# Shaping a minibinder around a DNA repair protein's arginine

An arginine near the start of a helix marks this site on methylated-DNA--[protein]-cysteine S-methyltransferase from Bacteroidales, and a 68-residue minibinder folds around it. All structures here are computed, and each replacement's effect is inferred from those predictions rather than measured.

Target sequence: MSNQERQSRYKIIPITVDDEKNLTIRYDSFDSIYGHIFVAATDKGICYLGIGDEPEMLEELKKRFLNAVLVKQKNQMIKDAVTQVSNPNATTEITFHLKGTEFQLNVWDELLNTKVGETCSYMHIAEKIGRPKAVRAVASAIGQNPVTFLIPCHRIIRSDGTLGGYYWGLDIKKKILKHESTI

Starting binder: NFKEEYEELKAELMKELRERAKNPDIIVNAERFLAFAEENVSFDDDENIEDLEEDFDEIWKDILFLAR

Backbone model:
Amino acid sequence: MSNQERQSRYKIIPITVDDEKNLTIRYDSFDSIYGHIFVAATDKGICYLGIGDEPEMLEELKKRFLNAVLVKQKNQMIKDAVTQVSNPNATTEITFHLKGTEFQLNVWDELLNTKVGETCSYMHIAEKIGRPKAVRAVASAIGQNPVTFLIPCHRIIRSDGTLGGYYWGLDIKKKILKHESTI
Amino acid sequence: NFKEEYEELKAELMKELRERAKNPDIIVNAERFLAFAEENVSFDDDENIEDLEEDFDEIWKDILFLAR
Repeated sequence: MSNQERQSRYKIIPITVDDEKNLTIRYDSFDSIYGHIFVAATDKGICYLGIGDEPEMLEELKKRFLNAVLVKQKNQMIKDAVTQVSNPNATTEITFHLKGTEFQLNVWDELLNTKVGETCSYMHIAEKIGRPKAVRAVASAIGQNPVTFLIPCHRIIRSDGTLGGYYWGLDIKKKILKHESTI
Repeated sequence: NFKEEYEELKAELMKELRERAKNPDIIVNAERFLAFAEENVSFDDDENIEDLEEDFDEIWKDILFLAR
């Protein structure tokens, strides 16, 4: 699948102030080769994905969406997310419903153009979004990625070719990249 | 040098944030955002100080947005 085709199967919808007034978030968890995965969705799309035990991840979700009603309930969007996490080369269509600034949303959208098995630098992302003078801001936004794995921040590395950090721990970043290189 | 100017600006921004913050999560998020950037983007003696101001402007906007 071409990079353009992969991008077109992803859609980002910004969470608005009006959305937050009456937000219901459904969530569920599943095991993966990378660890325990927690997935959450609004009525419009996937809004959070974390790696960790459900109680810890639910606490993080509550902090992010203080006024949301949280319901443990799998739906089709969550099932589609599970499919895509389990099969990185799948052509599953995913809609994201994300809380972030315009800058953050642009960074996360550009991450969706990266391919399984590839890496690129933080500077490359800054250049692709037309902000080569804001590379630290780009790195900060990548660290704040609300939907890890599906928005593939693990593919972004330091300009010198070393991995750098990962919000979920460098060992998990290494494991994801190793797996992507074999498939 | 550029790193010293970075640390001075960072200290100024964090001081201002601590004085204004009513939610401790703002401080935790600011520290997290800055630490991730520091771990992943090296300091280069050839960098332009004007680029640093652009970086901090965006990071600060992001921090305030998430605090709403």

That arginine is Arg136. Residues numbered above 68 are the target's; lower numbers are the binder's unless stated otherwise. Each variant is compared with the parent sequence, the best design up to that point.

## 1. What does p.Asp62Gln/p.Leu66Met do?

It gives a predicted gain and becomes the parent sequence. In helix 3, Asp62 hydrogen-bonds to Thr101. The longer, neutral glutamine instead lies against Ala141 and hydrogen-bonds to Ser140, Gln144 and the Ala137 backbone. Position 66 only grazes the target either way. Better reach at 62 is a plausible explanation, though neither replacement is tested alone.

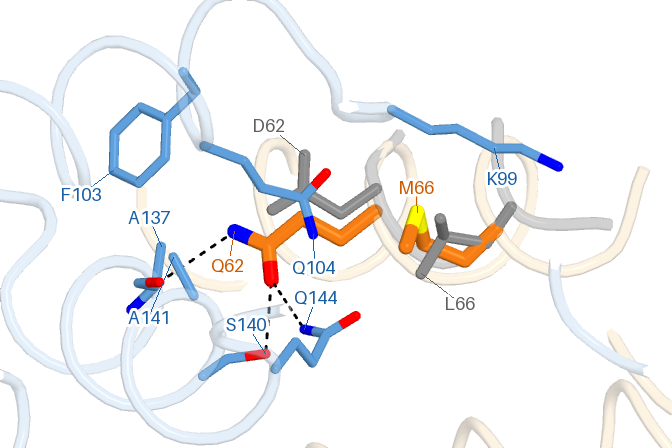
p.Asp62Gln/p.Leu66Met near target Gln104, Ser140 and Gln144, with old side chains gray, new ones orange and target residues blue. Here and below, any dashes link polar atoms that lie close in one sampled model; the text counts only contacts that most of the models share.

## 2. How does p.Glu47Lys/p.Gln62Asp compare?

Predicted affinity is essentially unchanged, so the parent sequence stays. Lysine forfeits the salt bridge from loop residue Glu47 to Arg136, but neighboring Asp46 forms one, perhaps compensating. Asp62 returns to Thr101. That this reversal carries no evident cost cautions against crediting glutamine alone for the earlier gain.

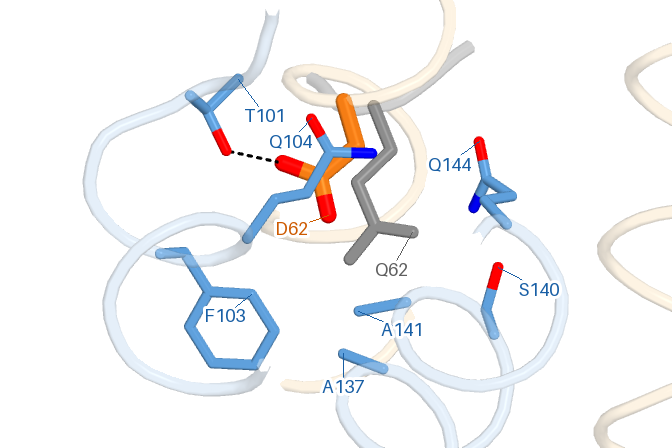
p.Gln62Asp beside target Thr101, Gln104 and Ser140.

## 3. What follows from p.Tyr6Val/p.Phe33His?

The variant scores below the parent sequence and is dropped. Tyr6 in helix 1 rests against Arg136, whereas the short valine makes no lasting contact, and Phe2 loses the arginine too. In helix 2, His33 keeps phenylalanine's contact with Gln144 and adds a hydrogen bond to Ser140. Lost aromatic cover for Arg136 may outweigh that bond.

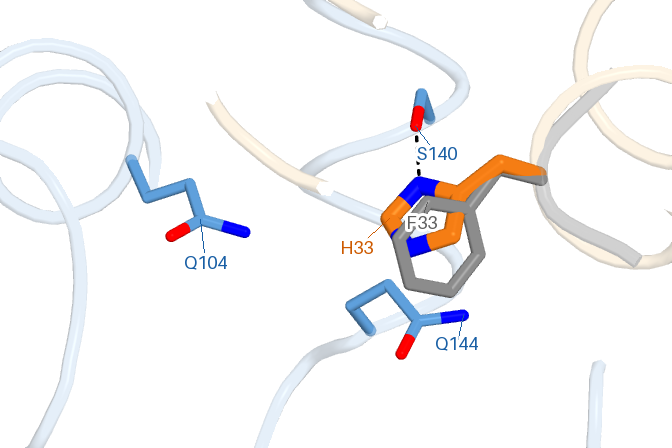
p.Phe33His with target Gln104, Ser140 and Gln144.

## 4. What is the effect of p.Val41Trp/p.Glu47Thr?

A large predicted loss rules it out. Val41, in the loop after helix 2, fits against Val135 and Arg136; tryptophan keeps only the arginine. Thr47 cannot form a salt bridge, and Tyr6 also loses Arg136. Since variant 2 tolerates losing Glu47, the bulky indole is the likelier cause.

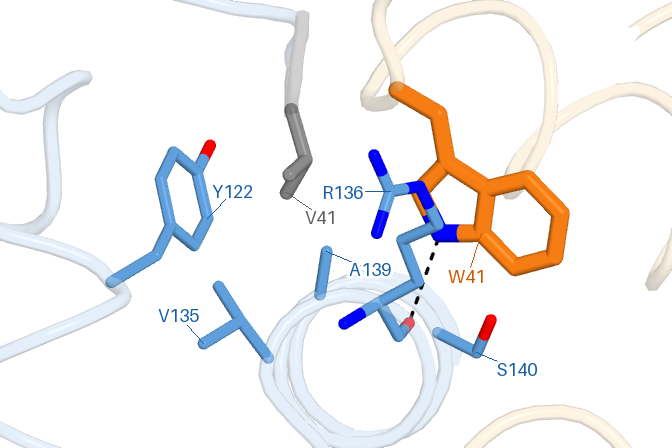
p.Val41Trp near target Val135 and Arg136.

## 5. How does p.Phe36Lys/p.Asp57Glu fare?

Predicted affinity is much lower, and the variant is discarded. From helix 2, Phe36 lies against Ala139, Gly143, Gly165 and Tyr166. Lysine touches only Gly143 and Tyr167. Position 57 has no stable target contact before or after, which suggests the cost comes from putting a flexible, charged chain where a flat, nonpolar ring sat.

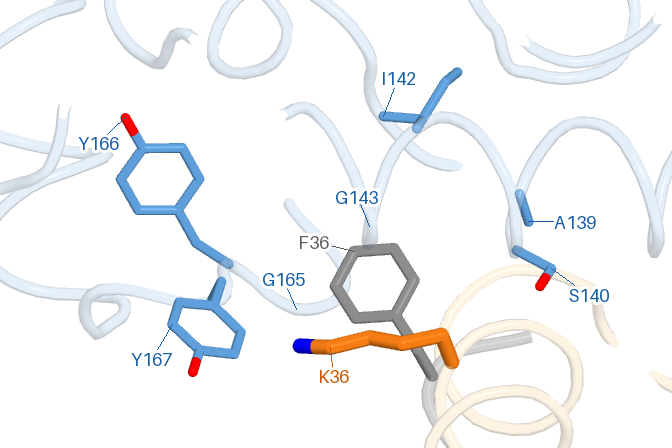
p.Phe36Lys among target Ala139, Gly143, Tyr166 and Tyr167.

## 6. What happens with p.Phe33His/p.Asn40Arg/p.Gln62Met?

The combination is predicted to be helpful and becomes the parent sequence. Met62 trades glutamine's hydrogen bonds for packing against Phe103, Gln104, Ala137 and Ala141, a largely nonpolar patch suited to its flexible side chain. His33 hydrogen-bonds to Ser140. At the end of helix 2, Arg40 gives up asparagine's hydrogen bonds and lies along Tyr122, Ala139 and Gly165, while Phe36 shifts toward Gln144 and Tyr167. This variant alone cannot divide the credit.

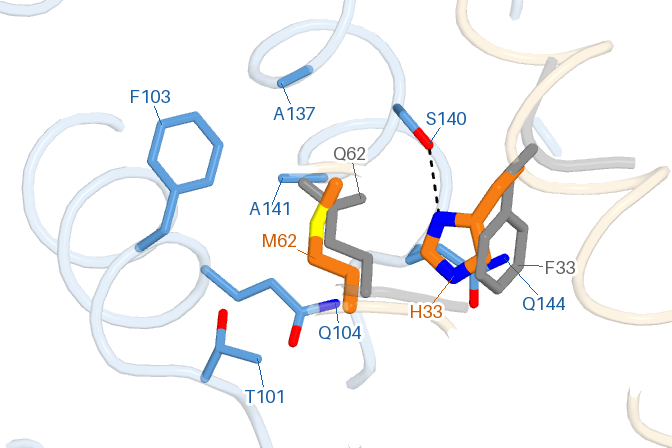
p.Phe33His/p.Gln62Met beside target Phe103, Ala137, Ser140 and Ala141.

## 7. What does p.Phe2Gln/p.Glu39Thr change?

It brings a predicted loss and is set aside. Phe2 in helix 1 packs against Arg136, but glutamine does not, and the arginine's salt bridges with Glu47 and Asp55 disappear. Thr39 in helix 2 retains the backbone hydrogen bond to Arg158. The ring may help hold Arg136 among its partners, although removing an acid near Arg158 could also matter.

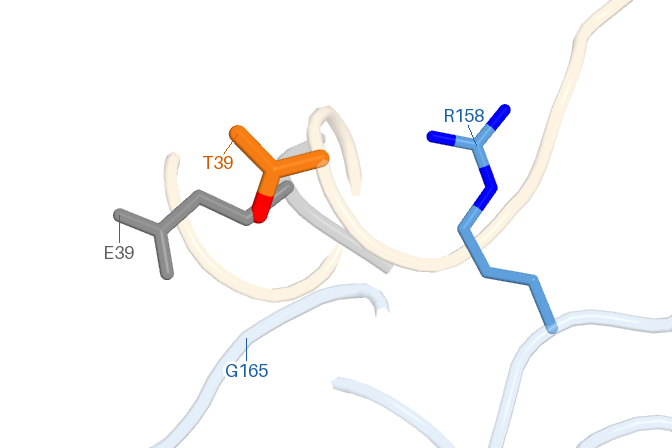
p.Glu39Thr with target Arg158 and Gly165.

## 8. Where does p.Arg40Asn/p.Ser42Asp stand?

It scores level with the parent sequence, which is retained. Asn40 recovers its hydrogen bonds to Tyr122 and the Gly165 backbone. In the loop, Asp42 keeps serine's backbone bond to Arg136 and gains a salt bridge to Arg158, but also approaches the negatively charged Asp160. Attraction and repulsion may cancel.

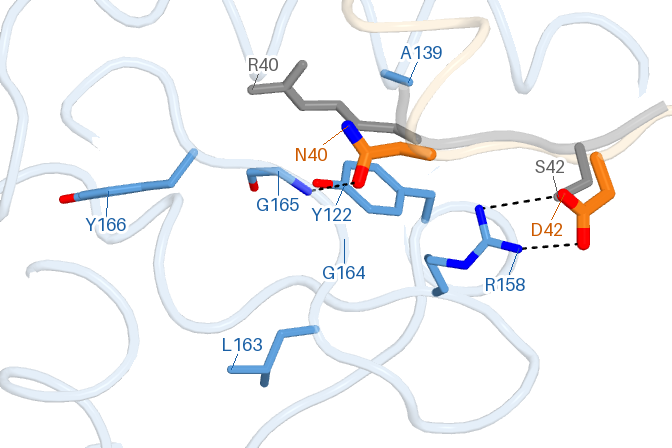
p.Arg40Asn/p.Ser42Asp near target Tyr122, Arg158 and Gly165.

## 9. What comes of p.Arg40Asn/p.Met62Gln/p.Phe65Tyr?

Predicted affinity is lower, so these replacements are not kept. Gln62 hydrogen-bonds to Ser140 and nearby backbone but loses methionine's packing against Phe103 and Ala137. Asn40 bonds as in variant 8, and Tyr65 in helix 3 covers the same Lys99–Thr101 loop as phenylalanine. Losing methionine's nonpolar contact is the most plausible cause.

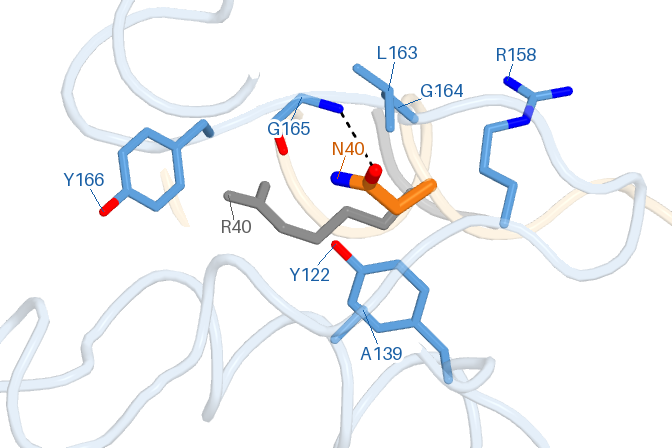
p.Arg40Asn beside target Tyr122, Gly164 and Gly165.

## 10. What is the result of p.Ala37Val/p.Glu54Asp/p.Met62Tyr?

The variant scores far below the parent sequence and is rejected. No reliable binding arrangement emerges, so the new contacts are unknown. In the parent sequence, Ala37 of helix 2 sits against Arg136, Glu54 of helix 3 pairs with Arg131, and Met62 rests by Phe103. Crowding at 37 or 62 and a shortened acid at 54 are all possible explanations.

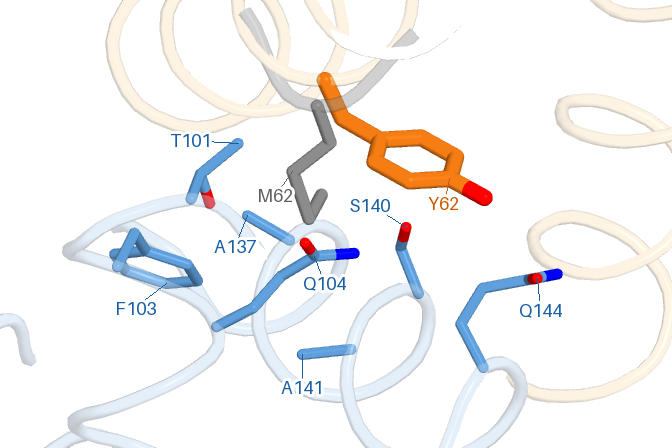
p.Met62Tyr with target Phe103, Gln104 and Ala141.

## 11. How does p.His33Leu/p.Arg40Asn/p.Glu58Gln perform?

It is predicted to be harmless, and the parent sequence stands. Leu33 replaces histidine's side-chain hydrogen bond to Ser140 with packing, and Asn40 again bonds to Tyr122. In helix 3, Gln58 loses glutamate's salt bridge to Arg131 but still lies against Phe103 and Ala137. Neither that bridge nor Arg40 appears essential.

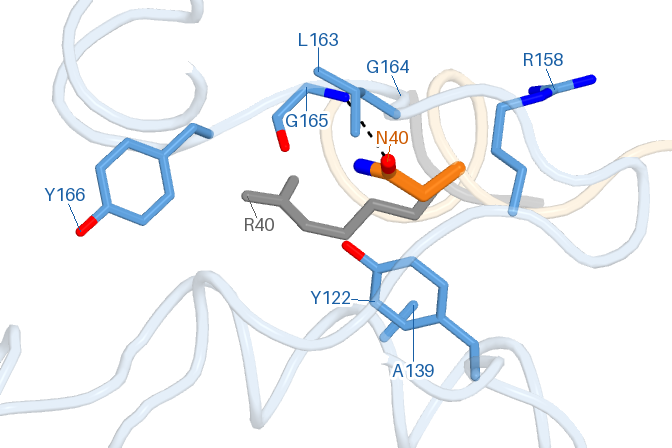
p.Arg40Asn near target Tyr122, Ala139 and Gly165.

## 12. What difference does p.His33Leu/p.Phe65Tyr make?

Predicted affinity holds steady, leaving the parent sequence in place. Leu33 keeps the backbone bond to Ser140 and the contact with Gln144. Tyr65 preserves the ring's packing and adds a hydrogen bond to the Gly100 backbone. With Tyr65 and Asn40 each tolerated in other variants, the loss in variant 9 points more firmly to position 62.

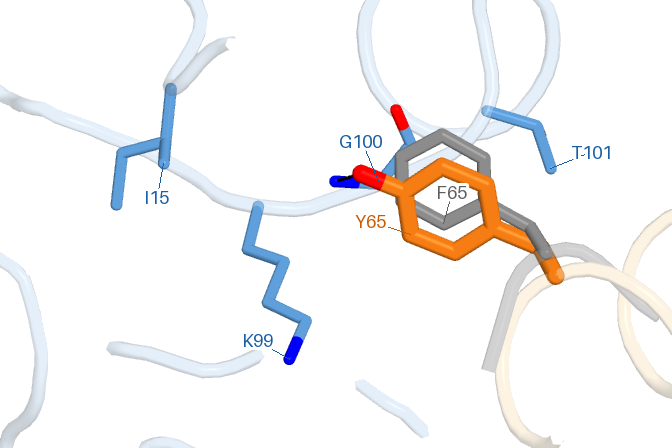
p.Phe65Tyr against target Lys99, Gly100 and Thr101.

## 13. What happens with p.Phe2Gln/p.Glu54Asp/p.Glu58Leu?

This set is predicted to be very harmful and is dropped. Gln2 again misses Arg136. The shorter Asp54 loses glutamate's contacts with Arg131, Lys133 and Ala134, while Leu58 keeps Phe103 and Ala137 but cannot pair with a charge. Leaving Arg131 without either acidic partner probably compounds the loss of Phe2.

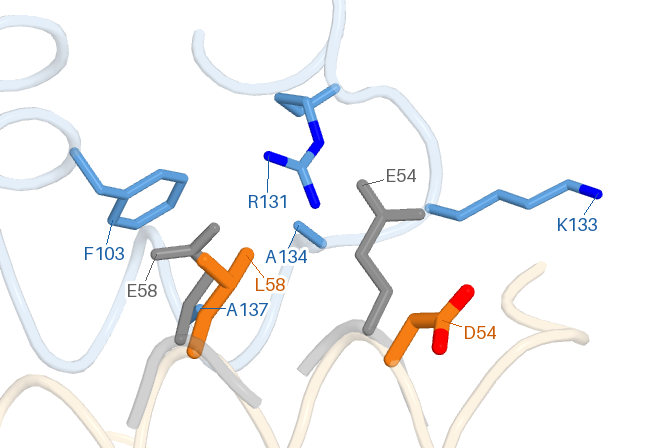
p.Glu54Asp/p.Glu58Leu beside target Phe103, Arg131 and Lys133.

## 14. What does p.Phe43Trp/p.Phe65Trp do?

The outcome is a predicted loss, and neither tryptophan is kept. Loop position 43 only brushes Arg136 with either ring, and Trp65 covers Lys99, Gly100 and Thr101 as phenylalanine does. The larger rings find no new partners, but the contacts do not explain the decline.

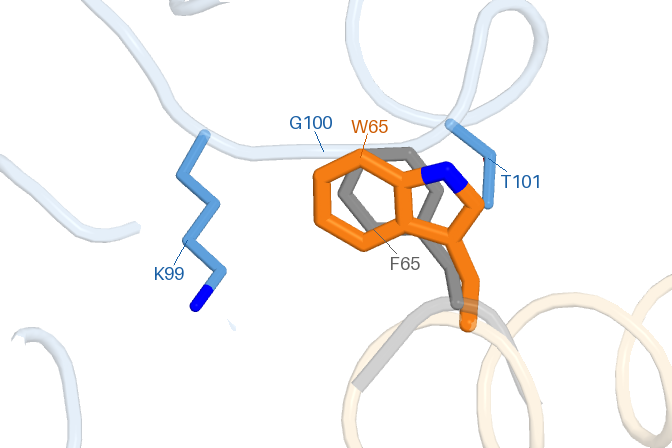
p.Phe65Trp over target Lys99, Gly100 and Thr101.

## 15. How does p.Glu39Thr/p.Glu47Asp/p.Met62Val compare?

Predicted affinity is far lower, so the parent sequence remains. Val62 touches Thr101 and Gln104 but no longer reaches Phe103, Ala137 or Ala141. Thr39 loses the backbone bond to Arg158, and Asp47 falls short of a salt bridge with Arg136. Each side chain is shorter than before, and the lost contacts may add up.

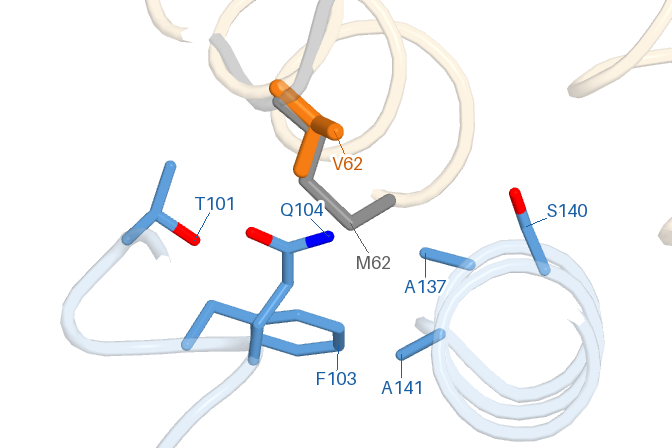
p.Met62Val near target Thr101, Phe103 and Gln104.

## 16. What follows from p.Arg32Lys/p.Val41Ala/p.Glu54Asp?

It scores below the parent sequence and is not carried forward. Arg32 in helix 2 pairs with the target's Glu60 and lies against Tyr167; lysine, lacking the flat guanidinium group, loses the bridge and only skims the ring. Ala41 loses Val135. Asp54 still touches Lys133 and Ala134 but misses Arg131. Any of these could contribute.

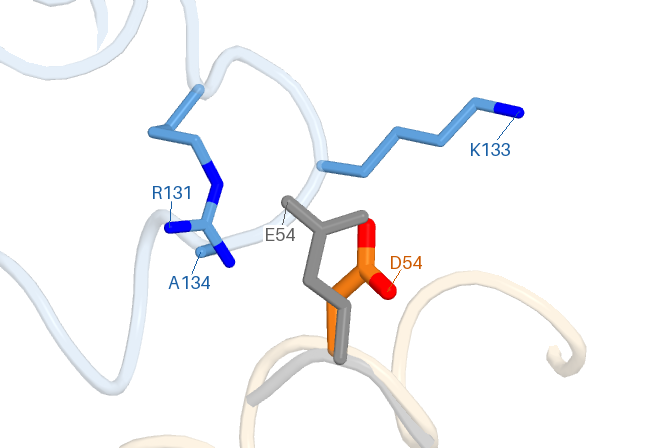
p.Glu54Asp with target Arg131, Lys133 and Ala134.

## 17. What is the effect of p.Phe36Met/p.Ile59Val?

A large predicted loss excludes it. Met36 touches Gly143, Gln144 and Tyr167 just as phenylalanine does, and Val59 in helix 3 keeps isoleucine's contact with Ala137, although Glu54 loses packing against Arg131 and Ala134. The contacts hardly explain so large a drop. Together with variant 5, it suggests that the ring's rigid, flat shape matters at 36.

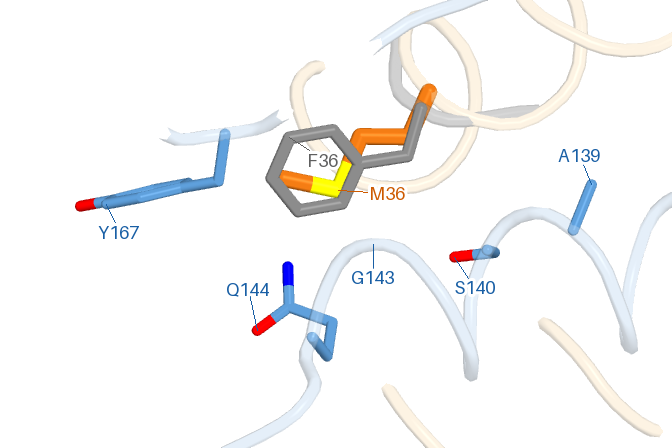
p.Phe36Met among target Gly143, Gln144 and Tyr167.

## The resulting design

Variant 6 is the best overall. It carries p.Phe33His/p.Asn40Arg/p.Asp62Met/p.Leu66Met relative to the starting binder, scores above it, and has a confidently predicted interface.

Final binder: NFKEEYEELKAELMKELRERAKNPDIIVNAERHLAFAEERVSFDDDENIEDLEEDFDEIWKMILFMAR

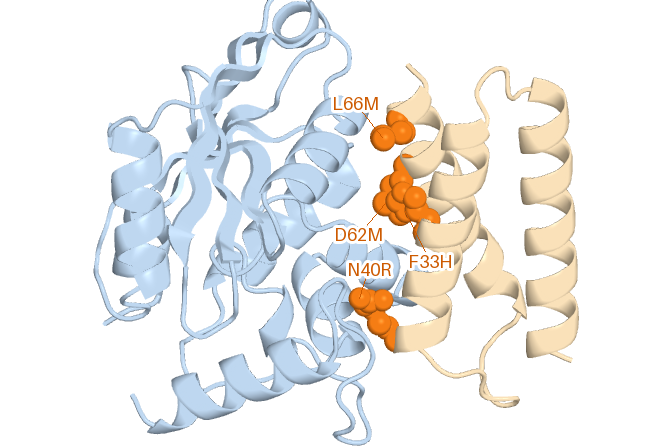
The whole final complex, with the target pale blue, the binder pale orange and side chains that differ from the start as orange spheres.

## What this target wants

The predictions favor surrounding Arg136 with aromatic rings at 2 and 6, compact nonpolar residues at 37 and 41, and acidic partners. Asp55, never replaced here, bonds to both the arginine and the adjacent backbone, while Glu47 seems more dispensable.

They also favor phenylalanine at 36 against Gly143, methionine at 62 reaching Phe103 and Ala141, and glutamate at 54 long enough to meet Arg131. Arg32 and Glu39 look worth retaining. There is more freedom elsewhere: histidine or leucine at 33, arginine or asparagine at 40, serine or aspartate at 42, glutamate or glutamine at 58, and phenylalanine or tyrosine at 65.

Because every variant combines replacements, these preferences are inferences. The predictions argue against removing the rings at 2, 6 or 36, changing the bulk at 41, placing valine or tyrosine at 62, adding tryptophans at 43 and 65 together, and shortening Glu54 or stripping Arg131 of both acidic partners.